The target is the N-terminal MTTase domain of RimO, the ribosomal protein uS12 methylthiotransferase, from Trichormus variabilis.

Target sequence: PTIAISHLGCEKNRIDTEHMLGLLVKAGYGVDTNEELADYVIVNTCSFIESAREESVKTLVELAEANKKIVITGCMAQHFQTQLLEELPEAVAVVGTGDYHKIVNVIERAEQ

Starting nanobody, numbered sequentially along the chain: QVQLVESGGGLVQAGGSLRLSCAASGFISDISLTHWYRQAPGKEREWVAAILSRSGETHYADSVKGRFTISRDNAKNTVYLQMNSLKPEDTAVYYCNVVDFGFGRRGGSYWGQGTQVTVSS

The predicted pose of the binder on its target:
Amino acid sequence: PTIAISHLGCEKNRIDTEHMLGLLVKAGYGVDTNEELADYVIVNTCSFIESAREESVKTLVELAEANKKIVITGCMAQHFQTQLLEELPEAVAVVGTGDYHKIVNVIERAEQ
Amino acid sequence: QVQLVESGGGLVQAGGSLRLSCAASGFISDISLTHWYRQAPGKEREWVAAILSRSGETHYADSVKGRFTISRDNAKNTVYLQMNSLKPEDTAVYYCNVVDFGFGRRGGSYWGQGTQVTVSS
């Protein structure tokens, strides 16, 4: 399976994005930026400045309209948690900033 | 605009060594991933190794573990693949690929032109 990552997080989230990349590569997933060909899209979100939050919401809406399976991570995921699942049925999981280590398990469960 | 140029390929006898280079021009963020792939004639492209930009964490395909080492020189913006104990089965065109996640949804996946490695018995 192929996973795309859309990094919309702030500078502080860059280390977390690289950590998730390492875990996904170790587990044997193809990881790319090509959302059109990916089976899952991980959206690493930001909620601390208005323009970055707006960009994160716009990205989530666009991916939902394209019927992509979405995993929401980052600051919006941490702040809103499972409420995002209710508002975006295409989101298969929400992974908070303390839970990046679980990203492979989350994807494996969603594949079922 | 990022451009990648591979070099270091050539003809080598089995058991020999080569070091491939992938030199990047342009800016690549620290949330990026560099892969080496290879493709032998008539076969599908095969993943070989990867290195993460910030941590330097490395990963290898089982077929090359213990023989190949991927590394990075940040000052030269260059990733290397040290290939030791080469086998005829390693004969292929080797490609580097950089996937840069630092540009949001307009992140980039960039490929070099490839460099031929031929291992004779």
């Amino acid at each position: 399976p192929t996973i795309a990552i859309s990094h919309l997080g702030c500078e502080k989230n860059r280390i977390d994005t690289e950590h998730m990349l390492g875990l996904l590569v170790k587990a044997g997933y193809g990881v790319d930026t090509n959302e059109e060909l990916a089976d899952y899209v991980i959206v690493n979100t930001c909620s601390f400045i208005e323009s970055a939050r707006e960009e994160s919401v716009k990205t989530l809406v666009e991916l939902a309209e394209a019927n992509k399976k979405i995993v929401i991570t980052g600051c919006m995921a941490q702040h809103f948690q499972t409420q995002l699942l209710e508002e975006l049925p295409e989101a298969v999981a929400v992974v908070g900033t303390g839970d990046y280590h679980k990203i492979v398990n989350v994807i494996e469960r969603a594949e079922q | 605009q990022v451009q990648l140029v591979e070099s270091g390929g050539g003809l080598v006898q089995a058991g020999g060594s080569l070091r491939l280079s992938c030199a990047a021009s342009g800016f690549i963020s620290d949330i990026s991933l560099t892969h080496w792939y290879r493709q032998a004639p008539g076969k599908e492209r095969e993943w070989v190794a990867a290195i993460l930009s910030r941590s330097g964490e490395t990963h290898y395909a089982d077929s090359v573990k213990g023989r190949f080492t991927i590394s990075r020189d940040n000052a030269k913006n260059t990733v290397y693949l040290q290939m030791n104990s080469l086998k005829p089965e390693d004969t292929a065109v080797y490609y580097c690929n950089v996937v840069d996640f630092g540009f949001g949804r307009r992140g980039g996946s960039y490929w070099g032109q490839g460099t031929q490695v031929t291992v004779s018995s």

All structures and binding outcomes here come from computational prediction rather than measurement.

## Design 1: S53A and R106N

The S53A/R106N variant is predicted to bind more tightly than the starting nanobody, and becomes the working design. In CDR2, serine and alanine at position 53 both only graze the target's E18. In CDR3, neither arginine nor asparagine at 106 holds a steady contact. The contacts do not explain the gain, and neither mutation can be credited alone.

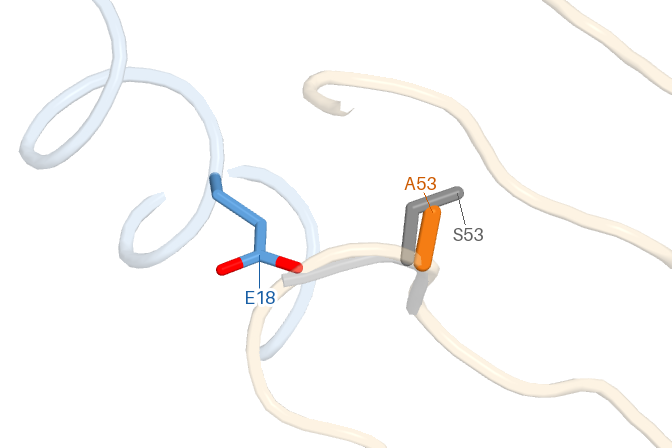
S53A beside E18, with the old side chain gray, the new one orange and target residues blue. Each close-up shows one of several predicted models, with close polar atoms joined by dashes; some don't hold up in repeat predictions, and the text doesn't count them.

## Design 2: S55G

S55G is modelled as strongly affinity-lowering. The backbone of S55, in CDR2, hydrogen-bonds to the target's E18, but with glycine no reliable complex emerges. Glycine has the same backbone groups, so its extra flexibility may be what unsettles the loop.

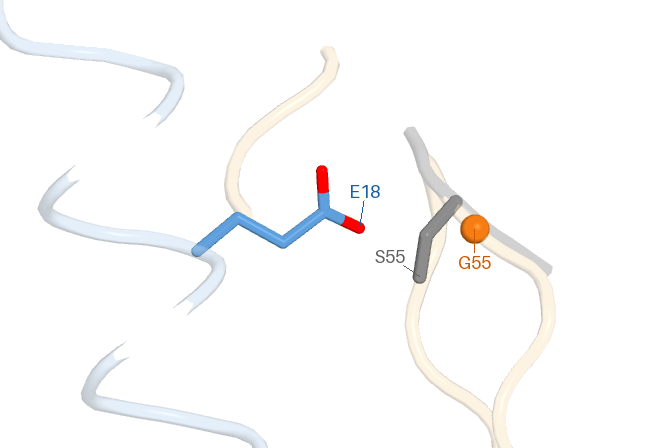
S55G near target residue E18.

## Design 3: G104L

Introducing G104L sharply lowers predicted affinity. In CDR3, G104 forms a backbone-to-backbone hydrogen bond with H7 on a target strand. The leucine variant cannot be placed with confidence, which suggests too little room for a bulky side chain.

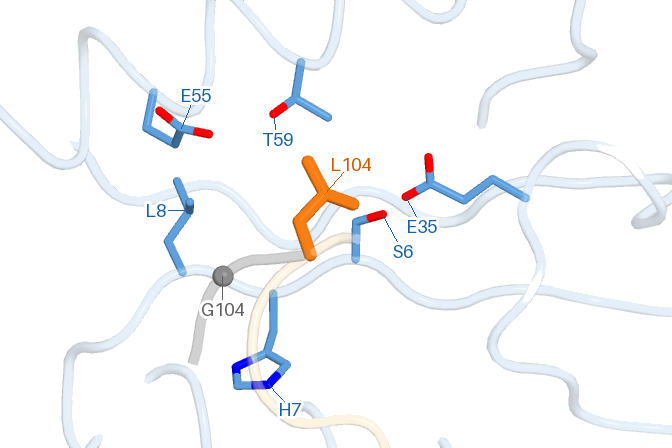
G104L near target residues S6, H7 and L8.

## Design 4: I31Y and H59Y

The I31Y/H59Y variant is expected to bind far less tightly than the working design. I31 in CDR1 rests against the target's H7 and R14, and H59 in CDR2 against its V25 and K26. With both enlarged to tyrosine, the binding orientation becomes uncertain. Either mutation could be responsible.

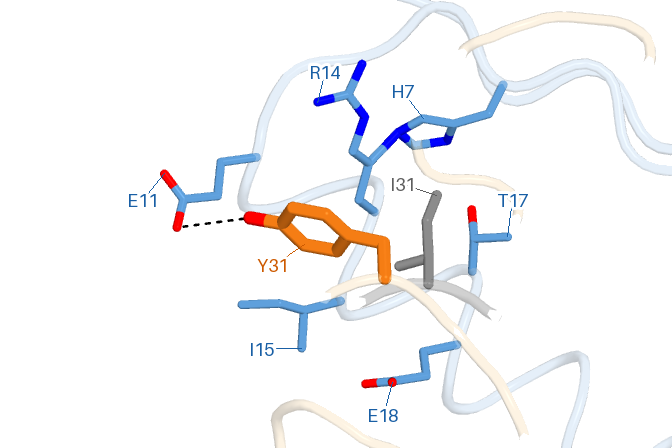
I31Y near target residues H7, R14, T17 and E18.

## Design 5: E57Y

E57Y is computed to weaken binding greatly. E57, in CDR2, only brushes the target's G22, yet the variant has no dependable pose. So slight a contact does not account for the loss.

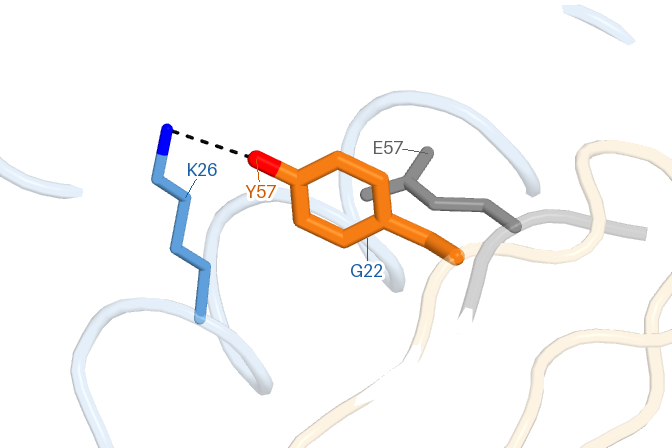
E57Y near target residues G22 and K26.

## Design 6: I31H

Introducing I31H cuts predicted affinity steeply. Isoleucine lies against the target's H7 and R14, whereas histidine yields no convincing complex. Together with design 4, this suggests that the site suits a branched aliphatic side chain better than a flat ring with polar groups.

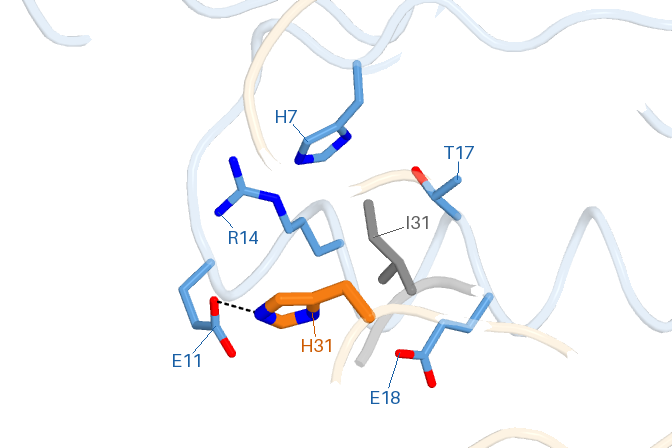
I31H near target residues H7, R14, T17 and E18.

## Design 7: F101Y

The F101Y variant is predicted to bind less tightly than the working design. In CDR3, F101 nestles among the target's I5, L21, V31, D32 and T33. Tyrosine keeps most of this packing and adds a hydrogen bond to the D32 backbone, but loses V31. The new bond probably fails to repay the cost of putting a hydroxyl into a largely hydrophobic site.

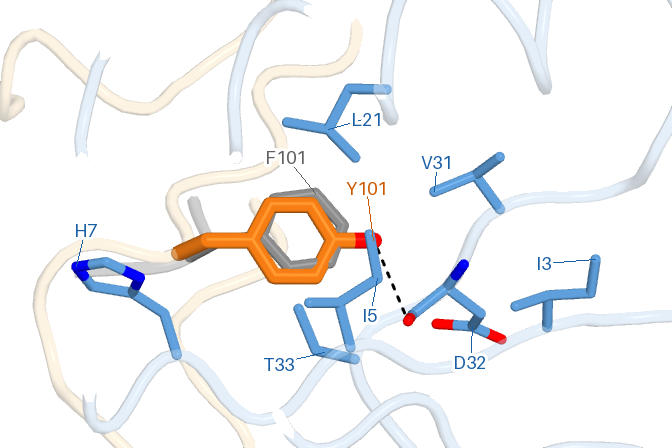
F101Y among target residues I5, L21, V31, D32 and T33.

## Design 8: R105T and S109G

The CDR3 pair R105T/S109G is modelled as strongly affinity-lowering. R105 forms salt bridges with the target's E35 and E62 and leans on T59, while S109 only skims D32 and T33. The variant finds no reliable pose. Losing the salt bridges is a plausible cause, though the pair does not isolate it.

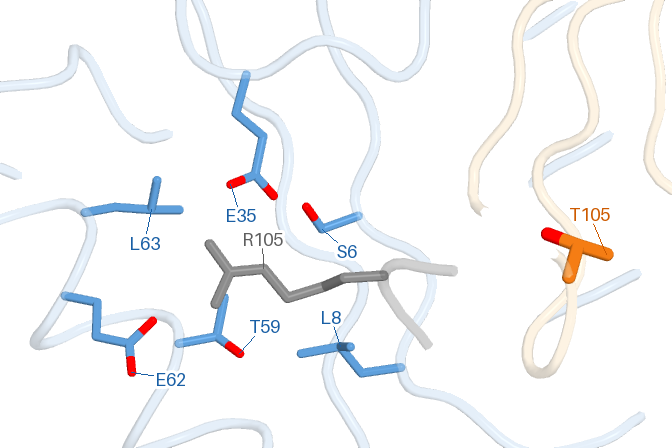
R105T laid onto the earlier design's pose, near target residues E35, T59 and E62.

## Design 9: G102Y

Introducing G102Y lowers predicted affinity. G102, in CDR3, makes only glancing contact with the target's H7. Tyrosine reaches R14 on the target, but the backbone hydrogen bond between binder G104 and H7 disappears. The ring may gain its contact by shifting the loop out of a better position.

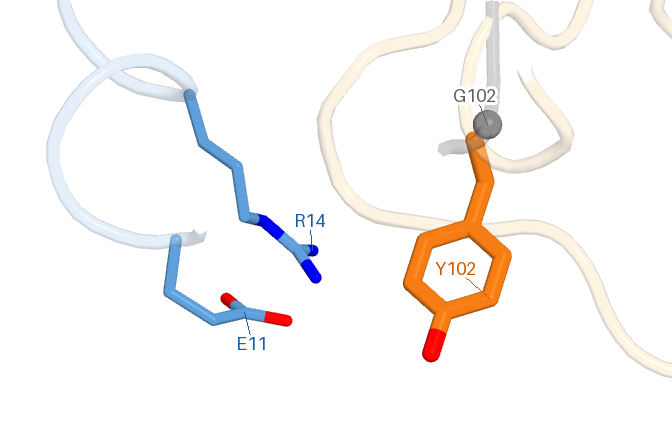
G102Y near target residues E11 and R14.

## Design 10: G104S

The G104S variant is expected to bind about as tightly as the working design, which keeps its glycine. The backbone bond to target H7 is lost and serine makes no lasting contact, but the binder's F103 now lies against target R14, perhaps compensating. Compared with leucine in design 3, a small side chain seems tolerable here.

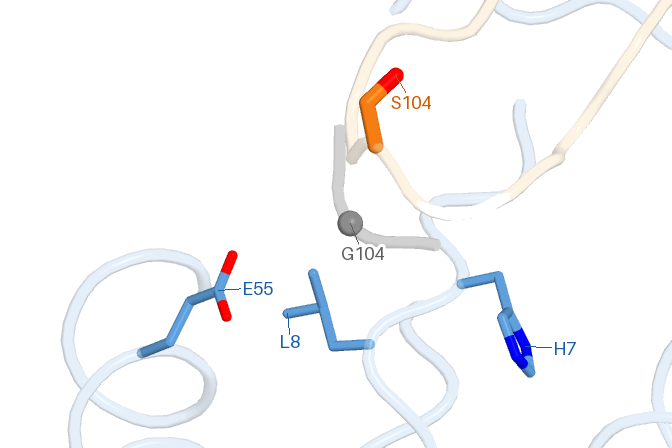
G104S near target residues H7, L8 and E55.

## Design 11: L52V and H59W

The CDR2 pair L52V/H59W is computed to weaken binding greatly. L52 covers E18 and G22 on a target helix, and H59 meets V25 and K26 further along it. The variant has no trustworthy pose. Valine may be too short or tryptophan too large, and their effects cannot be separated.

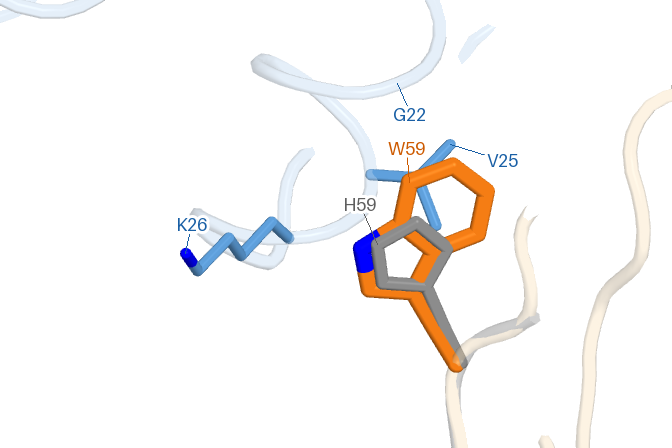
H59W laid onto the earlier design's pose, near target residues G22, V25 and K26.

## Design 12: R105W

Introducing R105W sharply lowers predicted affinity, and the complex is no longer well defined. Tryptophan offers a large surface but no positive charge to replace arginine's salt bridges with the target's E35 and E62. A change at 105 alone can therefore cause a loss like that of design 8.

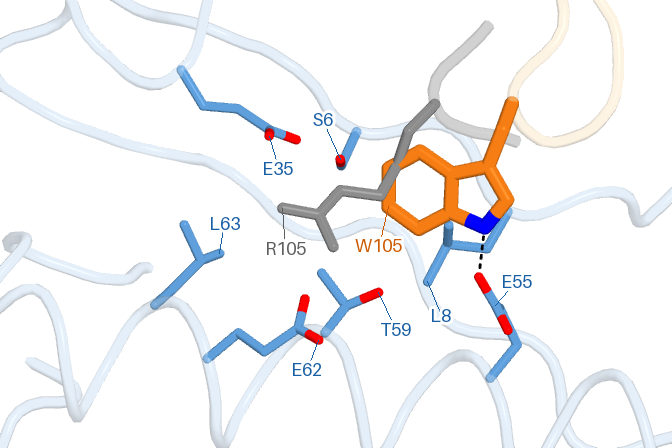
R105W near target residues E35, T59 and E62.

## Design 13: L33A and G108I

The L33A/G108I variant is predicted to bind far less tightly than the working design. L33 in CDR1 makes hydrophobic contact with the target's L21 and V25, while G108 in CDR3 sits at the edge of target T33. No clear binding mode remains. Alanine may leave a gap, or isoleucine may distort CDR3.

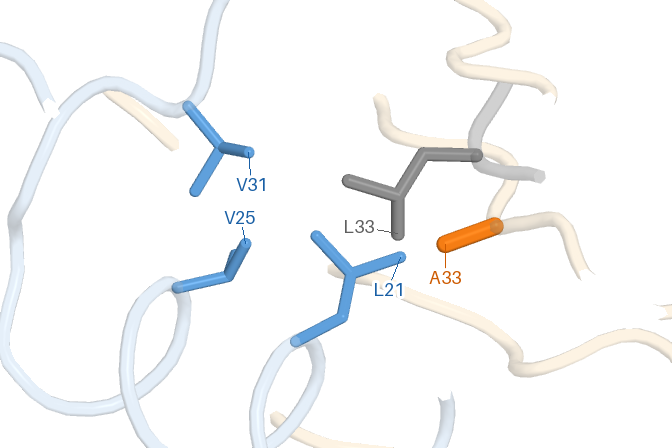
L33A near target residues L21, V25 and V31.

## Design 14: R54K

R54K is modelled as affinity-lowering. In CDR2, R54 forms a salt bridge with the target's E11, lies along I15 and E18, and hydrogen-bonds to E18 through its backbone. Lysine retains only the backbone bond. Keeping the positive charge is evidently not enough when the side-chain contacts go.

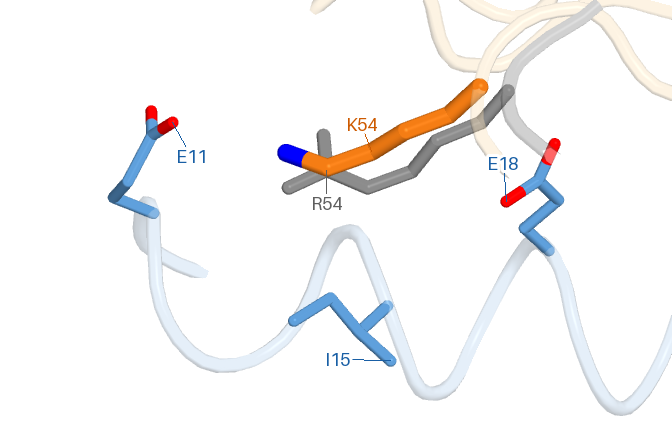
R54K near target residues E11, I15 and E18.

## Design 15: V99Q

Introducing V99Q raises predicted affinity, and the mutation joins the working design. At this CDR3 position, valine touches the target's D32, whereas glutamine settles against V31. Elsewhere, binder L33 loses contact with target V25. The longer, polar side chain may suit the partly polar target loop better, though these contacts do not clearly explain the gain.

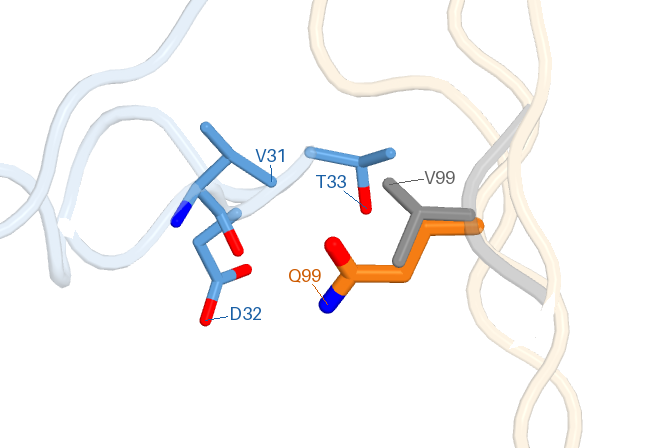
V99Q beside target residues V31, D32 and T33.

## Design 16: R54L

The R54L variant is expected to bind about as tightly as the working design, so arginine stays. Leucine preserves the packing against the target's I15 and E18 and the backbone bond to E18. It gives up the E11 salt bridge, but also removes a positive charge near target R14, and these effects may cancel. Read alongside design 14, this suggests that packing matters more than charge at 54.

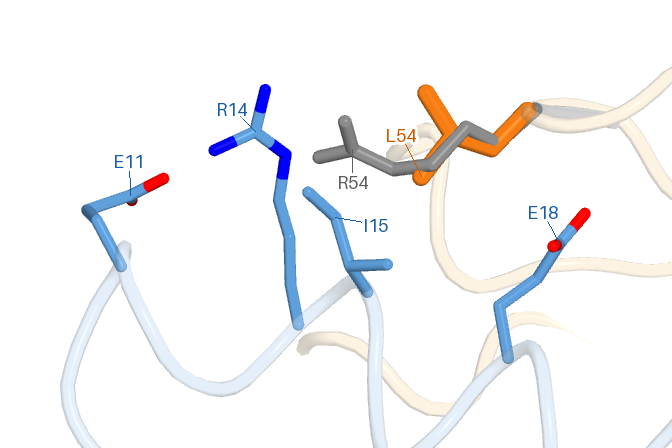
R54L near target residues E11, R14, I15 and E18.

## Design 17: R105Y

R105Y is computed to weaken binding greatly. Arginine engages the target's E35, T59 and E62, but tyrosine holds no stable contact, and binder N106 also lets go of E35. New hydrogen bonds from binder Q99 and S109 to target T33 apparently cannot make up for this. Again an aromatic ring is a poor match for the acidic patch.

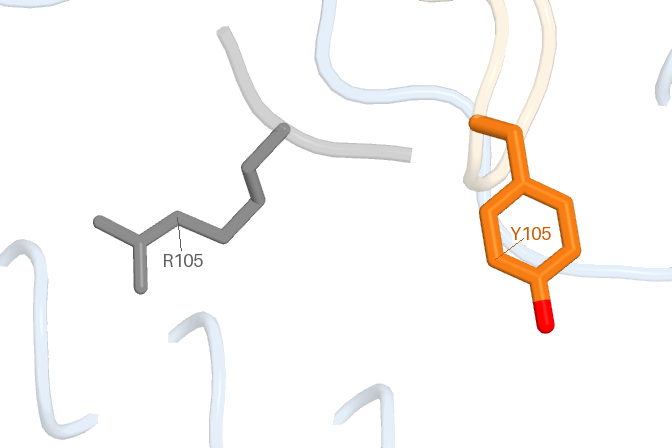
R105Y, with the previous binder laid onto the new pose.

## Design 18: R105Q

Introducing R105Q lowers predicted affinity, though less severely than the aromatic replacements. Glutamine still lies against the target's E35 and T59 and hydrogen-bonds to both. However, the salt bridges with E35 and E62 vanish, as does the bond from binder G104 to target H7. A flexible polar side chain seems to do only part of arginine's job.

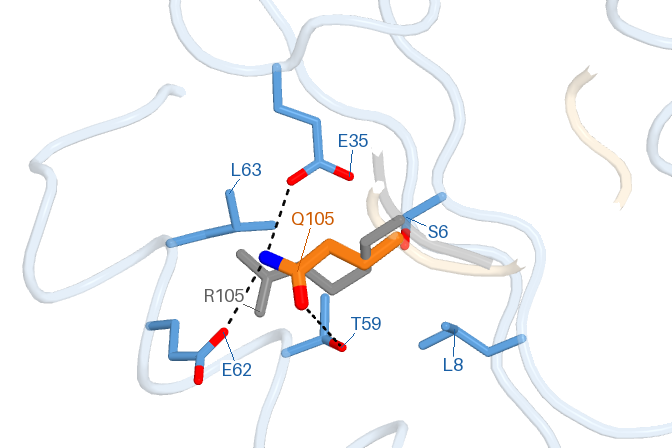
R105Q near target residues E35, T59 and E62.

## Design 19: G108K

The G108K variant is predicted to bind more tightly than the working design, and replaces it. Lysine, like glycine, hardly meets the target's T33. The gains lie elsewhere: the binder's N106 backbone hydrogen-bonds to target E35, its G107 backbone pairs with that of T33, and its L33 regains target V25. Replacing glycine may steady CDR3 in a shape that fits the target loop.

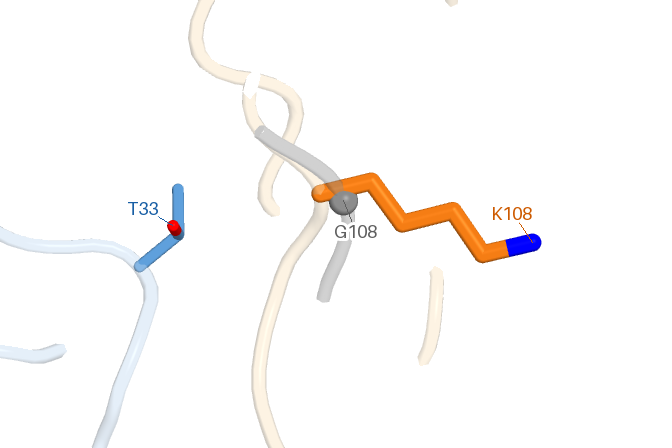
G108K beside target residue T33.

## What the predictions favor

The best design overall carries S53A, V99Q, R106N and G108K. It is predicted to bind far more tightly than the starting nanobody, although confidence in its interface is only moderate.

Final sequence: QVQLVESGGGLVQAGGSLRLSCAASGFISDISLTHWYRQAPGKEREWVAAILARSGETHYADSVKGRFTISRDNAKNTVYLQMNSLKPEDTAVYYCNVQDFGFGRNGKSYWGQGTQVTVSS

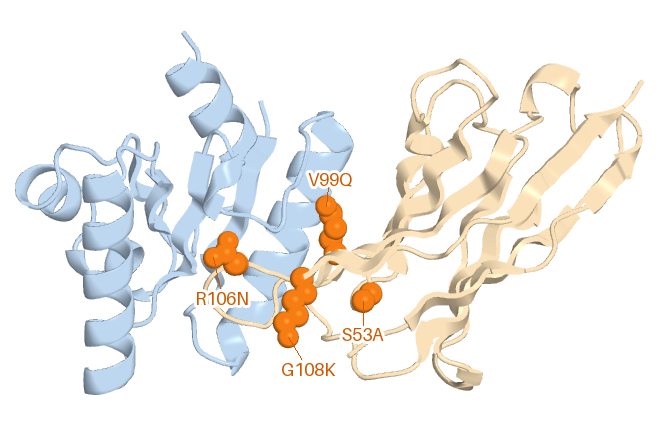
The final complex, with the target pale blue, the binder pale orange and side chains changed from the start as orange spheres.

Along the target helix from R14 to K26, the predictions favor close packing. Binder I31, L33, L52 and H59 supply it, though only I31 is tested alone. D30 adds a salt bridge to target R14. Position 54 needs a side chain that lies against target I15 and E18, as arginine and leucine do, and serine at 55 supports hydrogen bonding to E18.

In CDR3, they favor phenylalanine at 101 against target L21 and V31, and arginine at 105 for the acidic E35 and E62. Glycine suits 102, and glycine or serine suits 104. Glutamine is preferred to valine at 99, and in the final model it hydrogen-bonds to the target's V31 backbone. Lysine at 108 appears to help N106 and G107 engage the same target loop.

The predictions argue against histidine at 31, lysine at 54, glycine at 55, tyrosine at 57 or 101, bulk at 102 or 104, and neutral replacements at 105, especially aromatic ones.